# Nanobody design against a Roadblock/LAMTOR2 domain protein

The target is a Roadblock/LAMTOR2 domain-containing protein, of which the sequence here may be a single domain. The binder is a 122-residue nanobody, numbered sequentially rather than by an antibody scheme.

Target sequence: MDYDALAAELRKLRENVSGVTDTVIAATDGIPILTDVAKRVEPAHISALAAADLGIARQAAEVIGLGKLSQTVVFGSAGYMAVYAIGGMSLMVVLGDEGLNLGRLIYETRPVIERVNSILAS

Starting binder: QVQLVESGGGVVQAGGSLRLSCAASGSISNIHIMAWYRQAPGNVRRLVAAISASSGRTNYEDSVRGRFTISRDNAENTVSLQMNSLKPEDTAIYYCNVLTRRSAAGDFDSSWGQGTQVTVSS

The predicted pose of the binder on its target:
């Protein structure tokens, strides 16, 4: 696994999207794989929450007939947590503050997810 | 609820080894992930290693991969960090972290030890 390439992708996302504070790549069992954290974030705790969130969101998409889940976003009064499925076994968590440009994040994460998936598969 | 007691920290010469241990007690029936974090002066607390209680999957920060080993003992309530080939940059306060699952809905409690100092002299 090319950890340097993963780290470069996370750094680029933070640089390209104003308001991104932390990013975690994790396995769907909640184990962090790589982190780009700038604050007092607990990657293992965040990864476990994100995996549970994604699991519930996938079930909801299935039951309701929304097709394959692409992402889920928790909107808070002080920030955001976006969770992206990456392949069948991984996820990416993006944390943002109040200033996060969600539209920019959606635009920037599409190619990032594909590159990260390719790196994890290698 | 969960009490964590770390041991094994101390002062060691570069190239040496230490083994940290963390015993969990209290309300520990649903341990999900056990982890070690470290915090060097002036830096944020960063994940060093994590282990899944169910699968035994482990992951490590790049700088410690191949030198440190996280493991659980037979009691499943103790997590250890074997630290070999220690370097001055490994100097930090090391914290034990345990995530317990509160409910099937994905609620977690994050518990921390008081920390144990590891100092690696050159």
């Amino acid at each position: 696994m090319d950890y340097d390439a993963l780290a470069a992708e996370l750094r680029k996302l933070r640089e390209n999207v104003s308001g991104v504070t932390d990013t975690v790549i994790a396995a769907t069992d909640g184990i962090p794989i790589l982190t780009d954290v700038a604050k007092r974030v607990e990657p293992a705790h965040i990864s476990a929450l994100a995996a549970a969130d994604l699991g519930i969101a996938r079930q909801a998409a299935e039951v309701i007939g929304l097709g394959k889940l692409s992402q889920t976003v928790v909107f808070g009064s002080a920030g955001y947590m976006a969770v992206y499925a990456i392949g069948g076994m991984s996820l990416m968590v993006v944390l943002g503050d109040e200033g996060l440009n969600l539209g920019r994040l959606i635009y920037e994460t599409r190619p990032v997810i594909e590159r990260v998936n390719s790196i994890l598969a290698s | 609820q969960v009490q964590l007691v770390e041991s094994g920290g101390g002062v060691v010469q570069a190239g040496g080894s230490l083994r940290l241990s963390c015993a969990a007690s209290g309300s520990i029936s649903n341990i999900h992930i056990m982890a070690w974090y470290r915090q060097a002066p002036g830096n944020v607390r960063r994940l060093v290693a994590a282990i899944s209680a169910s699968s035994g999957r482990t992951n490590y920060e790049d700088s410690v991969r191949g030198r440190f080993t996280i493991s659980r003992d037979n009691a499943e309530n103790t997590v250890s960090l074997q630290m070999n080939s220690l370097k001055p940059e490994d100097t930090a306060i090391y914290y034990c972290n345990v995530l317990t699952r509160r409910s099937a809905a994905g609620d977690f409690d994050s518990s921390w030890g008081q920390g144990t100092q590891v100092t690696v002299s050159s």

The target site has two main parts. One is the Asp29–Gly30–Ile31–Pro32 loop, flanked by strand residues Ala27 and Ile33. The other runs from loop residues Lys39 and Glu42 into a helix presenting Pro43, Ala44, His45, Ala48, Leu49 and Ala52. Tyr3, on another helix, completes the site.

All structures and outcomes here are computed predictions, not measurements. Each trial makes substitutions in the baseline, the best binder up to that point.

## Trial 1

Under Thr58→Ile, Asn97→Met, Leu99→Gln and Ala105→Leu, predicted affinity moves sharply downward. In the baseline, CDR3 residue Leu99 packs against target Ala44 and His45, while the other three only graze the target. Glutamine would put a polar amide against the alanine methyl, a plausible cost. However, the variant cannot be placed reliably and no substitution is isolated. The starting binder remains the baseline.

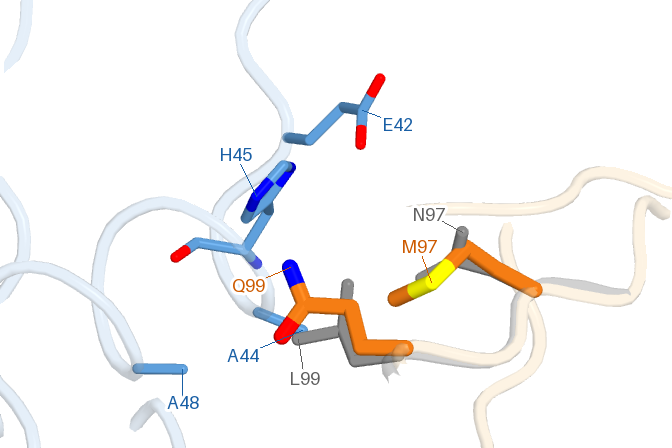
Leu99→Gln and Asn97→Met, overlaid on the baseline pose, with old side chains gray, new ones orange and target Glu42, Ala44, His45 and Ala48 blue. Dashes in these pictures mark polar contacts in a single prediction; the text follows the consensus of the predictions, so the two can differ.

## Trial 2

Following Ile51→Thr and Arg57→Lys in CDR2, predicted binding is essentially unaltered. Arg57 forms a salt bridge with target Asp29 and packs against it and Ile31. Lysine keeps the charge but only brushes these residues and target Met89. Position 51 skims target Ile31 either way, and binder Leu99 loses its packing on target Ala44. The salt bridge therefore seems dispensable here, perhaps because a positive charge stays nearby. Neither substitution is kept.

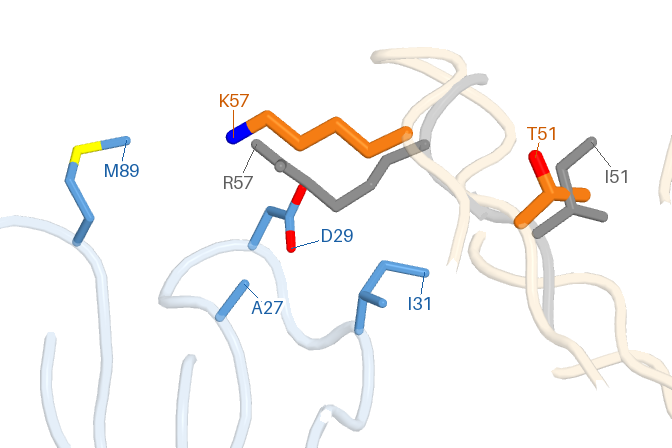
Arg57→Lys and Ile51→Thr, with target Ala27, Asp29, Ile31 and Met89.

## Trial 3

The modelled interaction between the target and the Ile33→Val, Arg57→Val variant suffers badly. Binder Ile33, in CDR1, rests on target Gly30 and Ile31, and Arg57 reaches the same loop. Both valines are shorter, and the second also removes the charge facing target Asp29. Weakening the hold on this loop at two points may explain why no dependable pose emerges. The baseline stands.

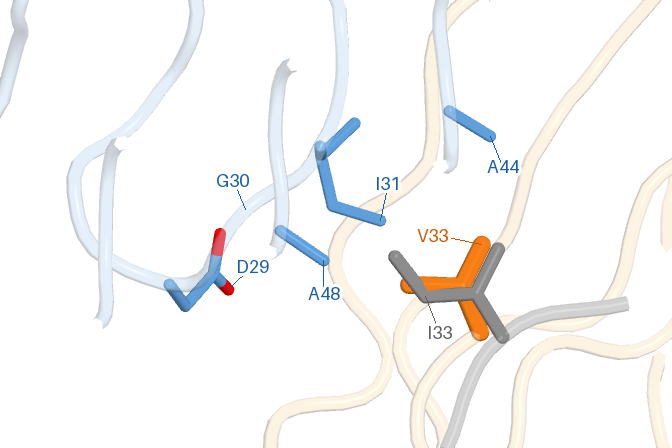
Ile33→Val, with target Asp29, Gly30, Ile31, Ala44 and Ala48.

## Trial 4

The likely effect of Ala50→Ser, Ile51→Tyr, Asn97→Asp and Ser110→Thr is that binding gets much weaker. Ser110, in CDR3, hydrogen-bonds to target Glu42 and packs on His45; threonine keeps the hydroxyl but adds a methyl. Asp97 would bring negative charge near the same glutamate, and Tyr51 adds bulk at a CDR2 position that, like 50, hardly meets target Ile31. With the pose uncertain, these remain possibilities, and all four are discarded.

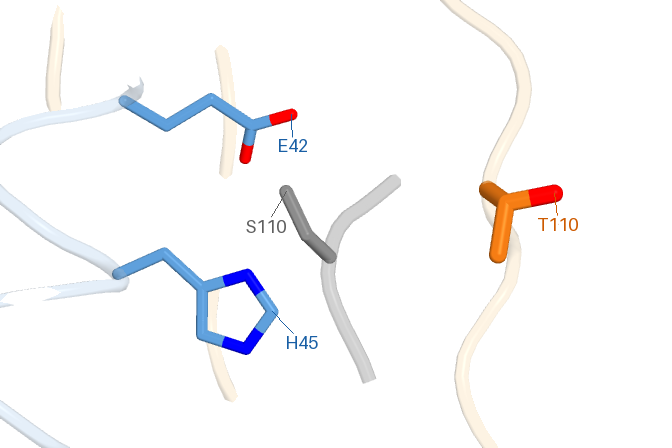
Ser110→Thr, overlaid on the baseline pose, with target Glu42 and His45.

## Trial 5

Under Ile51→Arg, Ser52→Pro, Ala105→Val and Ser110→Asp, computed affinity falls steeply. Ser52 lies against target Ile31, and proline could distort CDR2 there, next to a newly charged position 51. Asp110 replaces a hydrogen-bond donor to target Glu42 with a like charge. Ala105 makes only glancing contact with target Ile56. No trustworthy complex is available to separate these effects, so the baseline is retained.

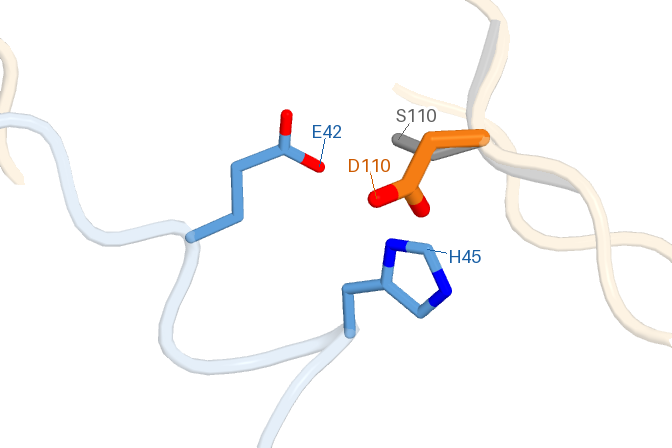
Ser110→Asp, overlaid on the baseline pose, with target Glu42 and His45.

## Trial 6

Following His32→Asn and Ser110→Asp, predicted binding is greatly reduced. His32, in CDR1, only brushes target Asp29 and Ala48, whereas Ser110 has a defined partner in target Glu42. This second Asp110 variant also lacks a reliable pose, which fits repulsion between carboxylates, although Asn32 cannot be cleared. The pair is dropped.

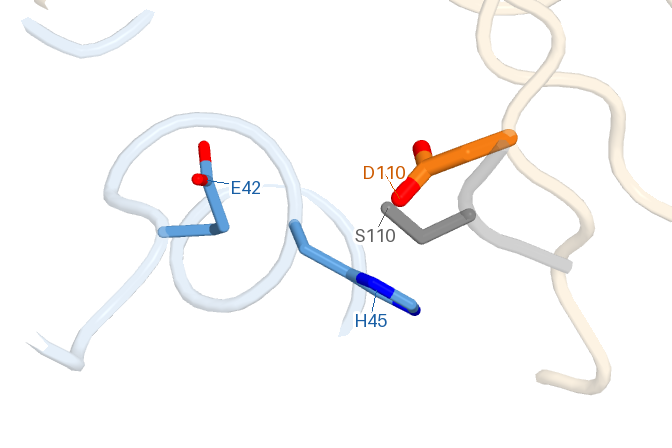
Ser110→Asp, with target Glu42 and His45.

## Trial 7

The predicted interaction between the target and the Asn59→Leu, Phe108→Tyr variant deteriorates severely. Asn59, in CDR2, hydrogen-bonds to the backbone of target Pro32 and Ile33, which a leucine side chain cannot do. Phe108, in CDR3, packs on target Ala48 and Leu49, a nonpolar patch with little to offer a tyrosine hydroxyl. Either change could account for the unresolved binding mode. Neither is carried forward.

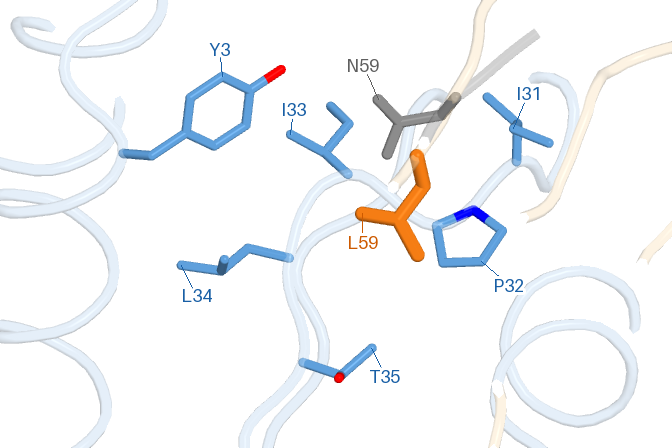
Asn59→Leu, with target Tyr3, Pro32, Ile33 and neighboring residues.

## Trial 8

The expected effect of Ile33→Trp, Asn59→Val, Asn97→Met and Phe108→Gln is far weaker binding. Tryptophan may be too large for the space beside target Gly30 and Ile31. Val59 gives up side-chain hydrogen bonding to the target backbone, and Gln108 trades a ring for a polar group opposite target Leu49. The variant finds no convincing position, so the cause stays open and the baseline is unchanged.

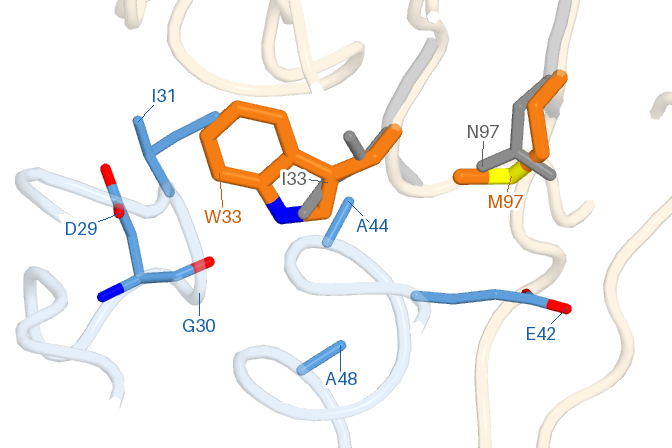
Ile33→Trp and Asn97→Met, overlaid on the baseline pose, with target Gly30, Ile31, Glu42 and Ala44 among the residues drawn.

## Trial 9

Under Ile28→Thr and Ser52→Asn, predicted affinity moves upward. Ser52 only packs on target Ile31. Asparagine keeps that contact, packs on target Asp29 as well, and hydrogen-bonds to its backbone: the longer polar side chain reaches a partner that serine does not. Position 28, in CDR1, has no lasting target contact before or after, so Asn52 is the likelier contributor, though it is not tested alone. Both substitutions enter the baseline.

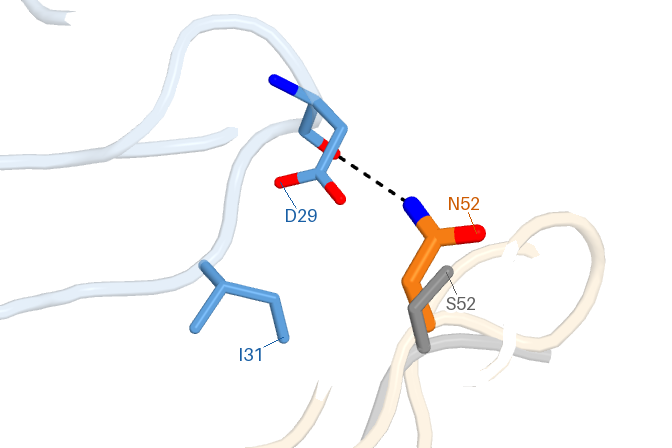
Ser52→Asn, with target Asp29 and Ile31.

## Trial 10

Following Asn52→Glu and Arg57→His, modelled binding is sharply reduced. Both baseline residues engage target Asp29, and Arg57 also packs on target Ala27 and Ile31. Glutamate brings a negative charge to this acidic spot, while histidine is shorter than arginine and mostly neutral. The pose becomes uncertain, plausibly because the pair turns attraction into repulsion. Asn52 and Arg57 stay.

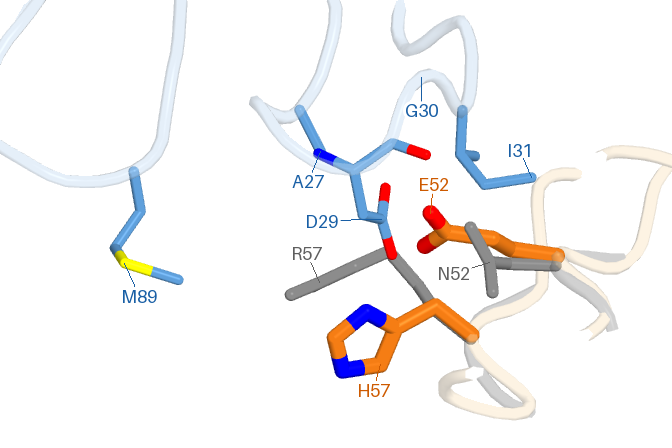
Arg57→His and Asn52→Glu, overlaid on the baseline pose, with target Ala27, Asp29, Gly30, Ile31 and Met89.

## Trial 11

The computed interaction between the target and the Asn52→Ser, Asn97→Leu, Phe108→Leu, Ser110→Glu variant suffers heavily. Serine at 52 already supports a pose in the starting binder, so that reversion alone is unlikely to explain why this variant cannot be placed. Glu110 would face target Glu42, which Asn97 also skims, and Leu108 offers less surface to target Ala48 and Leu49. The baseline holds.

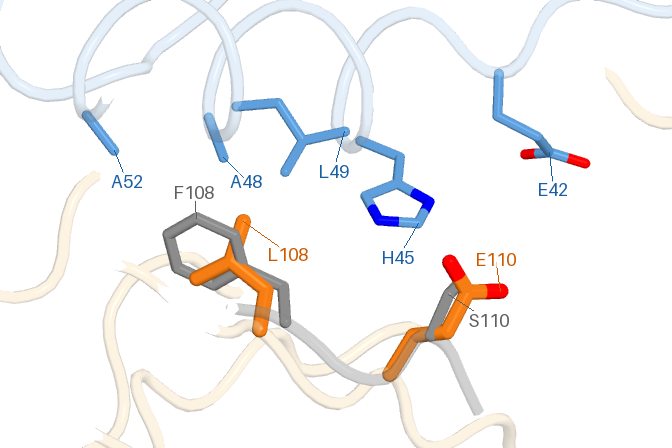
Phe108→Leu and Ser110→Glu, with target Glu42, His45, Ala48, Leu49 and Ala52.

## Trial 12

The likely effect of Ile33→Val and Ser110→Pro is that binding gets much weaker. Here the new contacts can be read. Val33 still packs on target Ile31 but no longer reaches Gly30. Pro110 stays against target His45 but, with no hydrogen-bond donor, loses the bond to Glu42. Elsewhere, binder Arg57 stops packing on target Asp29, and binder Leu99 on target Ala44. Both halves of the interface appear to loosen, and the variant is set aside.

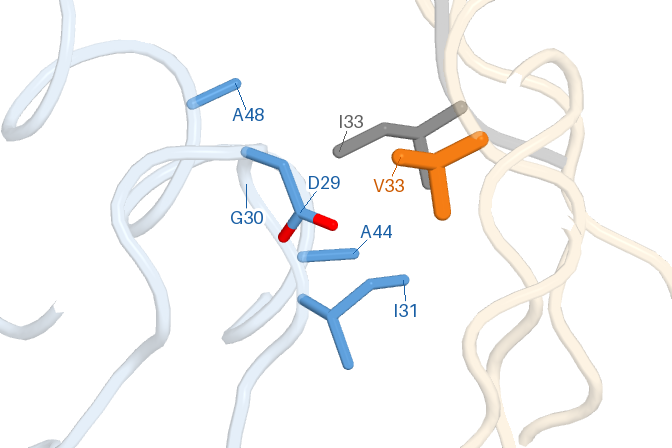
Ile33→Val, with target Asp29, Gly30, Ile31, Ala44 and Ala48.

## Trial 13

Under Ile51→Trp and Asn59→Trp, expected affinity drops a long way. Ile51 hardly meets the target, so a large ring there might disturb CDR2 itself. Trp59 replaces the compact amide that bonds to the backbone of target Pro32 and Ile33. Crowding is a reasonable guess, but there is no credible pose to confirm it. Neither tryptophan is kept.

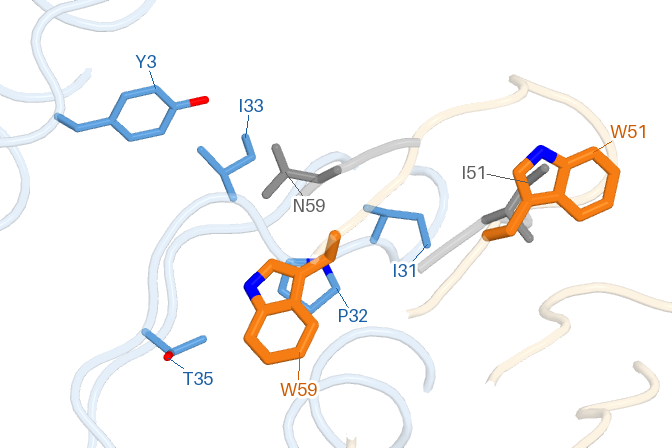
Asn59→Trp and Ile51→Trp, with target Tyr3, Ile31, Pro32, Ile33 and Thr35.

## Trial 14

Following His32→Arg, Leu99→Val, Arg102→Ser and Ser103→Thr, predicted binding is enhanced. Val99 preserves leucine's packing on target Ala44 and His45 with a smaller nonpolar side chain. Arg32 loses histidine's faint contacts, and CDR3 positions 102 and 103 make no persistent ones before or after.

The new contacts come from unchanged binder Phe108, which adds a backbone hydrogen bond to target His45 and packs on Ala52. CDR3 may be settling more closely on the helix, but no single substitution can be credited. All four join the baseline.

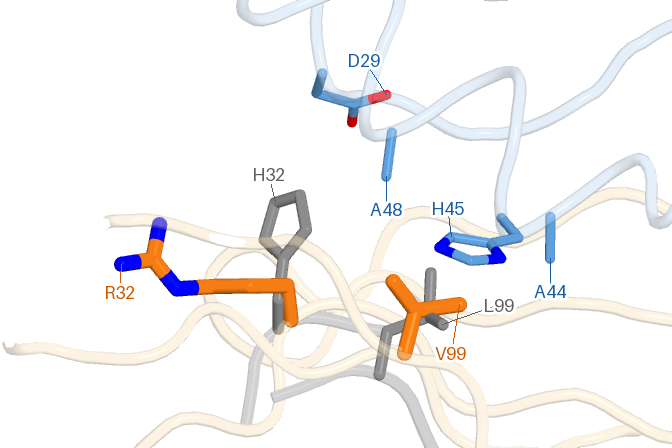
Leu99→Val and His32→Arg, with target Asp29, Ala44, His45 and Ala48.

## Trial 15

The predicted interaction between the target and the Ile33→Ala, Asn52→Ser, Arg57→Tyr, Ser110→Asp variant is much poorer. The first three remove nonpolar bulk, a hydrogen-bonding amide and a positive charge from the surface facing target Asp29–Ile31. Asp110 again confronts target Glu42. Their shares in the loss cannot be told apart without a reliable complex, and the baseline is retained.

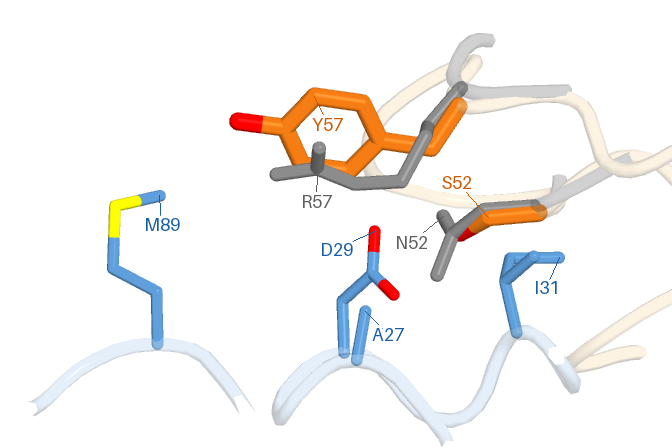
Arg57→Tyr and Asn52→Ser, overlaid on the baseline pose, with target Ala27, Asp29, Ile31 and Met89.

## Trial 16

The expected effect of Arg57→Thr, Asn59→Pro, Phe108→Leu and Ser110→Gly is a large loss of binding. Thr57, Pro59 and Gly110 each give up a group that makes a polar contact, with target Asp29, the Pro32–Ile33 backbone and Glu42 respectively. Leu108 probably covers less of target Ala48, Leu49 and Ala52. The variant's position on the target is unresolved, and none of the four is adopted.

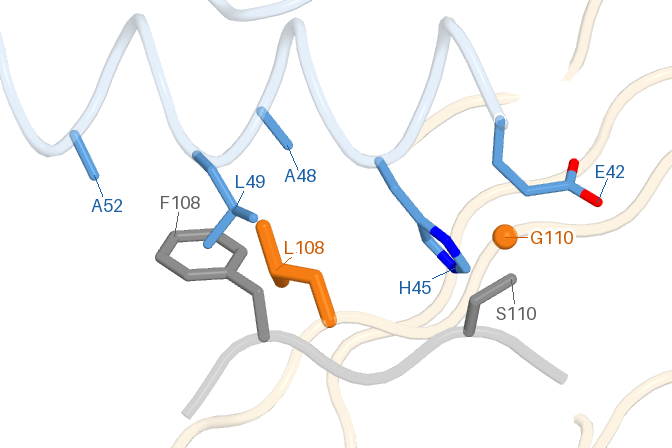
Phe108→Leu and Ser110→Gly, with target Glu42, His45, Ala48, Leu49 and Ala52.

## Trial 17

Under Thr58→Ser and Ala105→Gly, predicted affinity rises. Each removes a methyl group. CDR2 position 58 only grazes target Ile31 either way, and CDR3 position 105 has no stable contact before or after. Binder Arg57 loses its packing on target Asp29 while keeping the salt bridge, and binder Asn59 loses its hydrogen bond to target Ile33. The contacts do not explain the gain. Both substitutions are carried forward.

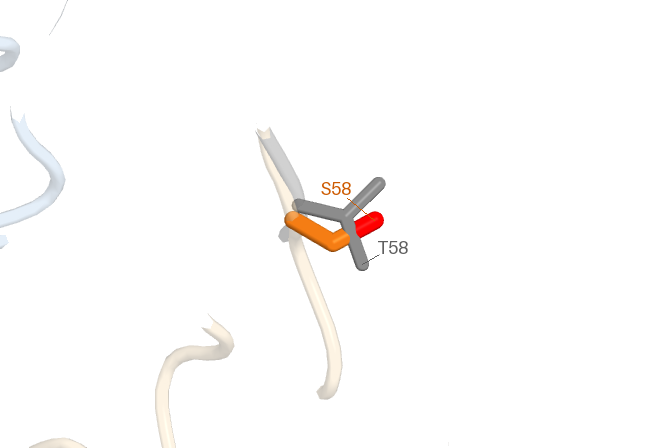
Thr58→Ser, with no target residue close enough to be drawn.

## Final design

The best design overall comes from trial 17 and carries Ile28→Thr, His32→Arg, Ser52→Asn, Thr58→Ser, Leu99→Val, Arg102→Ser, Ser103→Thr and Ala105→Gly. It is predicted to bind far better than the starting binder, with a confidently modelled interface.

Final binder: QVQLVESGGGVVQAGGSLRLSCAASGSTSNIRIMAWYRQAPGNVRRLVAAINASSGRSNYEDSVRGRFTISRDNAENTVSLQMNSLKPEDTAIYYCNVVTRSTAGGDFDSSWGQGTQVTVSS

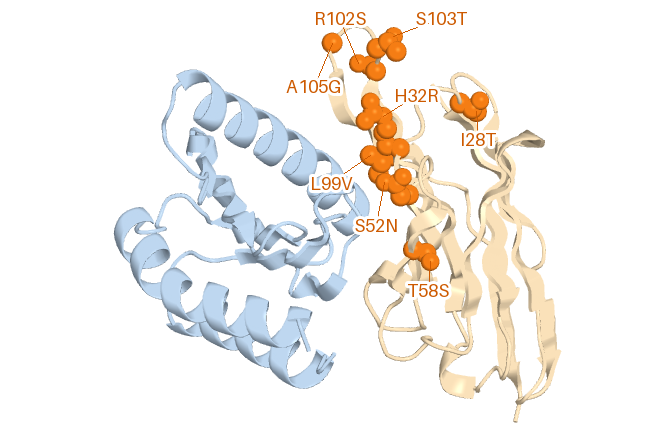
The whole final complex, with the target pale blue, the binder pale orange and side chains that differ from the start as orange spheres.

## What the target wants from a binder

Every trial combines substitutions, so preferences at single positions are inferences.

At the target's Asp29–Pro32 loop, the predictions favor binder Ile33 against Gly30 and Ile31, with neutral amides at binder positions 52 and 59 bonding to the target backbone. Position 57 suits a long, positive side chain near target Asp29: arginine forms the salt bridge, and lysine appears tolerated.

Along the target helix, they favor a nonpolar residue at binder position 99 against Ala44 and His45, with valine sufficient, and Phe108 across Ala48, Leu49 and Ala52. Binder Ser110 supplies a small hydrogen-bond donor to target Glu42.

The binder's framework contributes too, though no trial varies it. Trp112 bonds to target Glu42, and Tyr37 to the backbone of target Ala44. Leu47 covers target Pro32 and Pro43, Val44 meets target Lys39, and Asp62 and Arg65 engage target Tyr3.

The predictions disfavor acidic side chains facing target Asp29 or Glu42, and large rings or arginine at binder position 51. Every variant that replaces binder Ile33, Asn59, Asn97, Phe108 or Ser110 is predicted to bind much more weakly. The predictions instead favor keeping those residues, adding a backbone hydrogen bond within reach, and using small side chains at peripheral positions such as 58 and 105.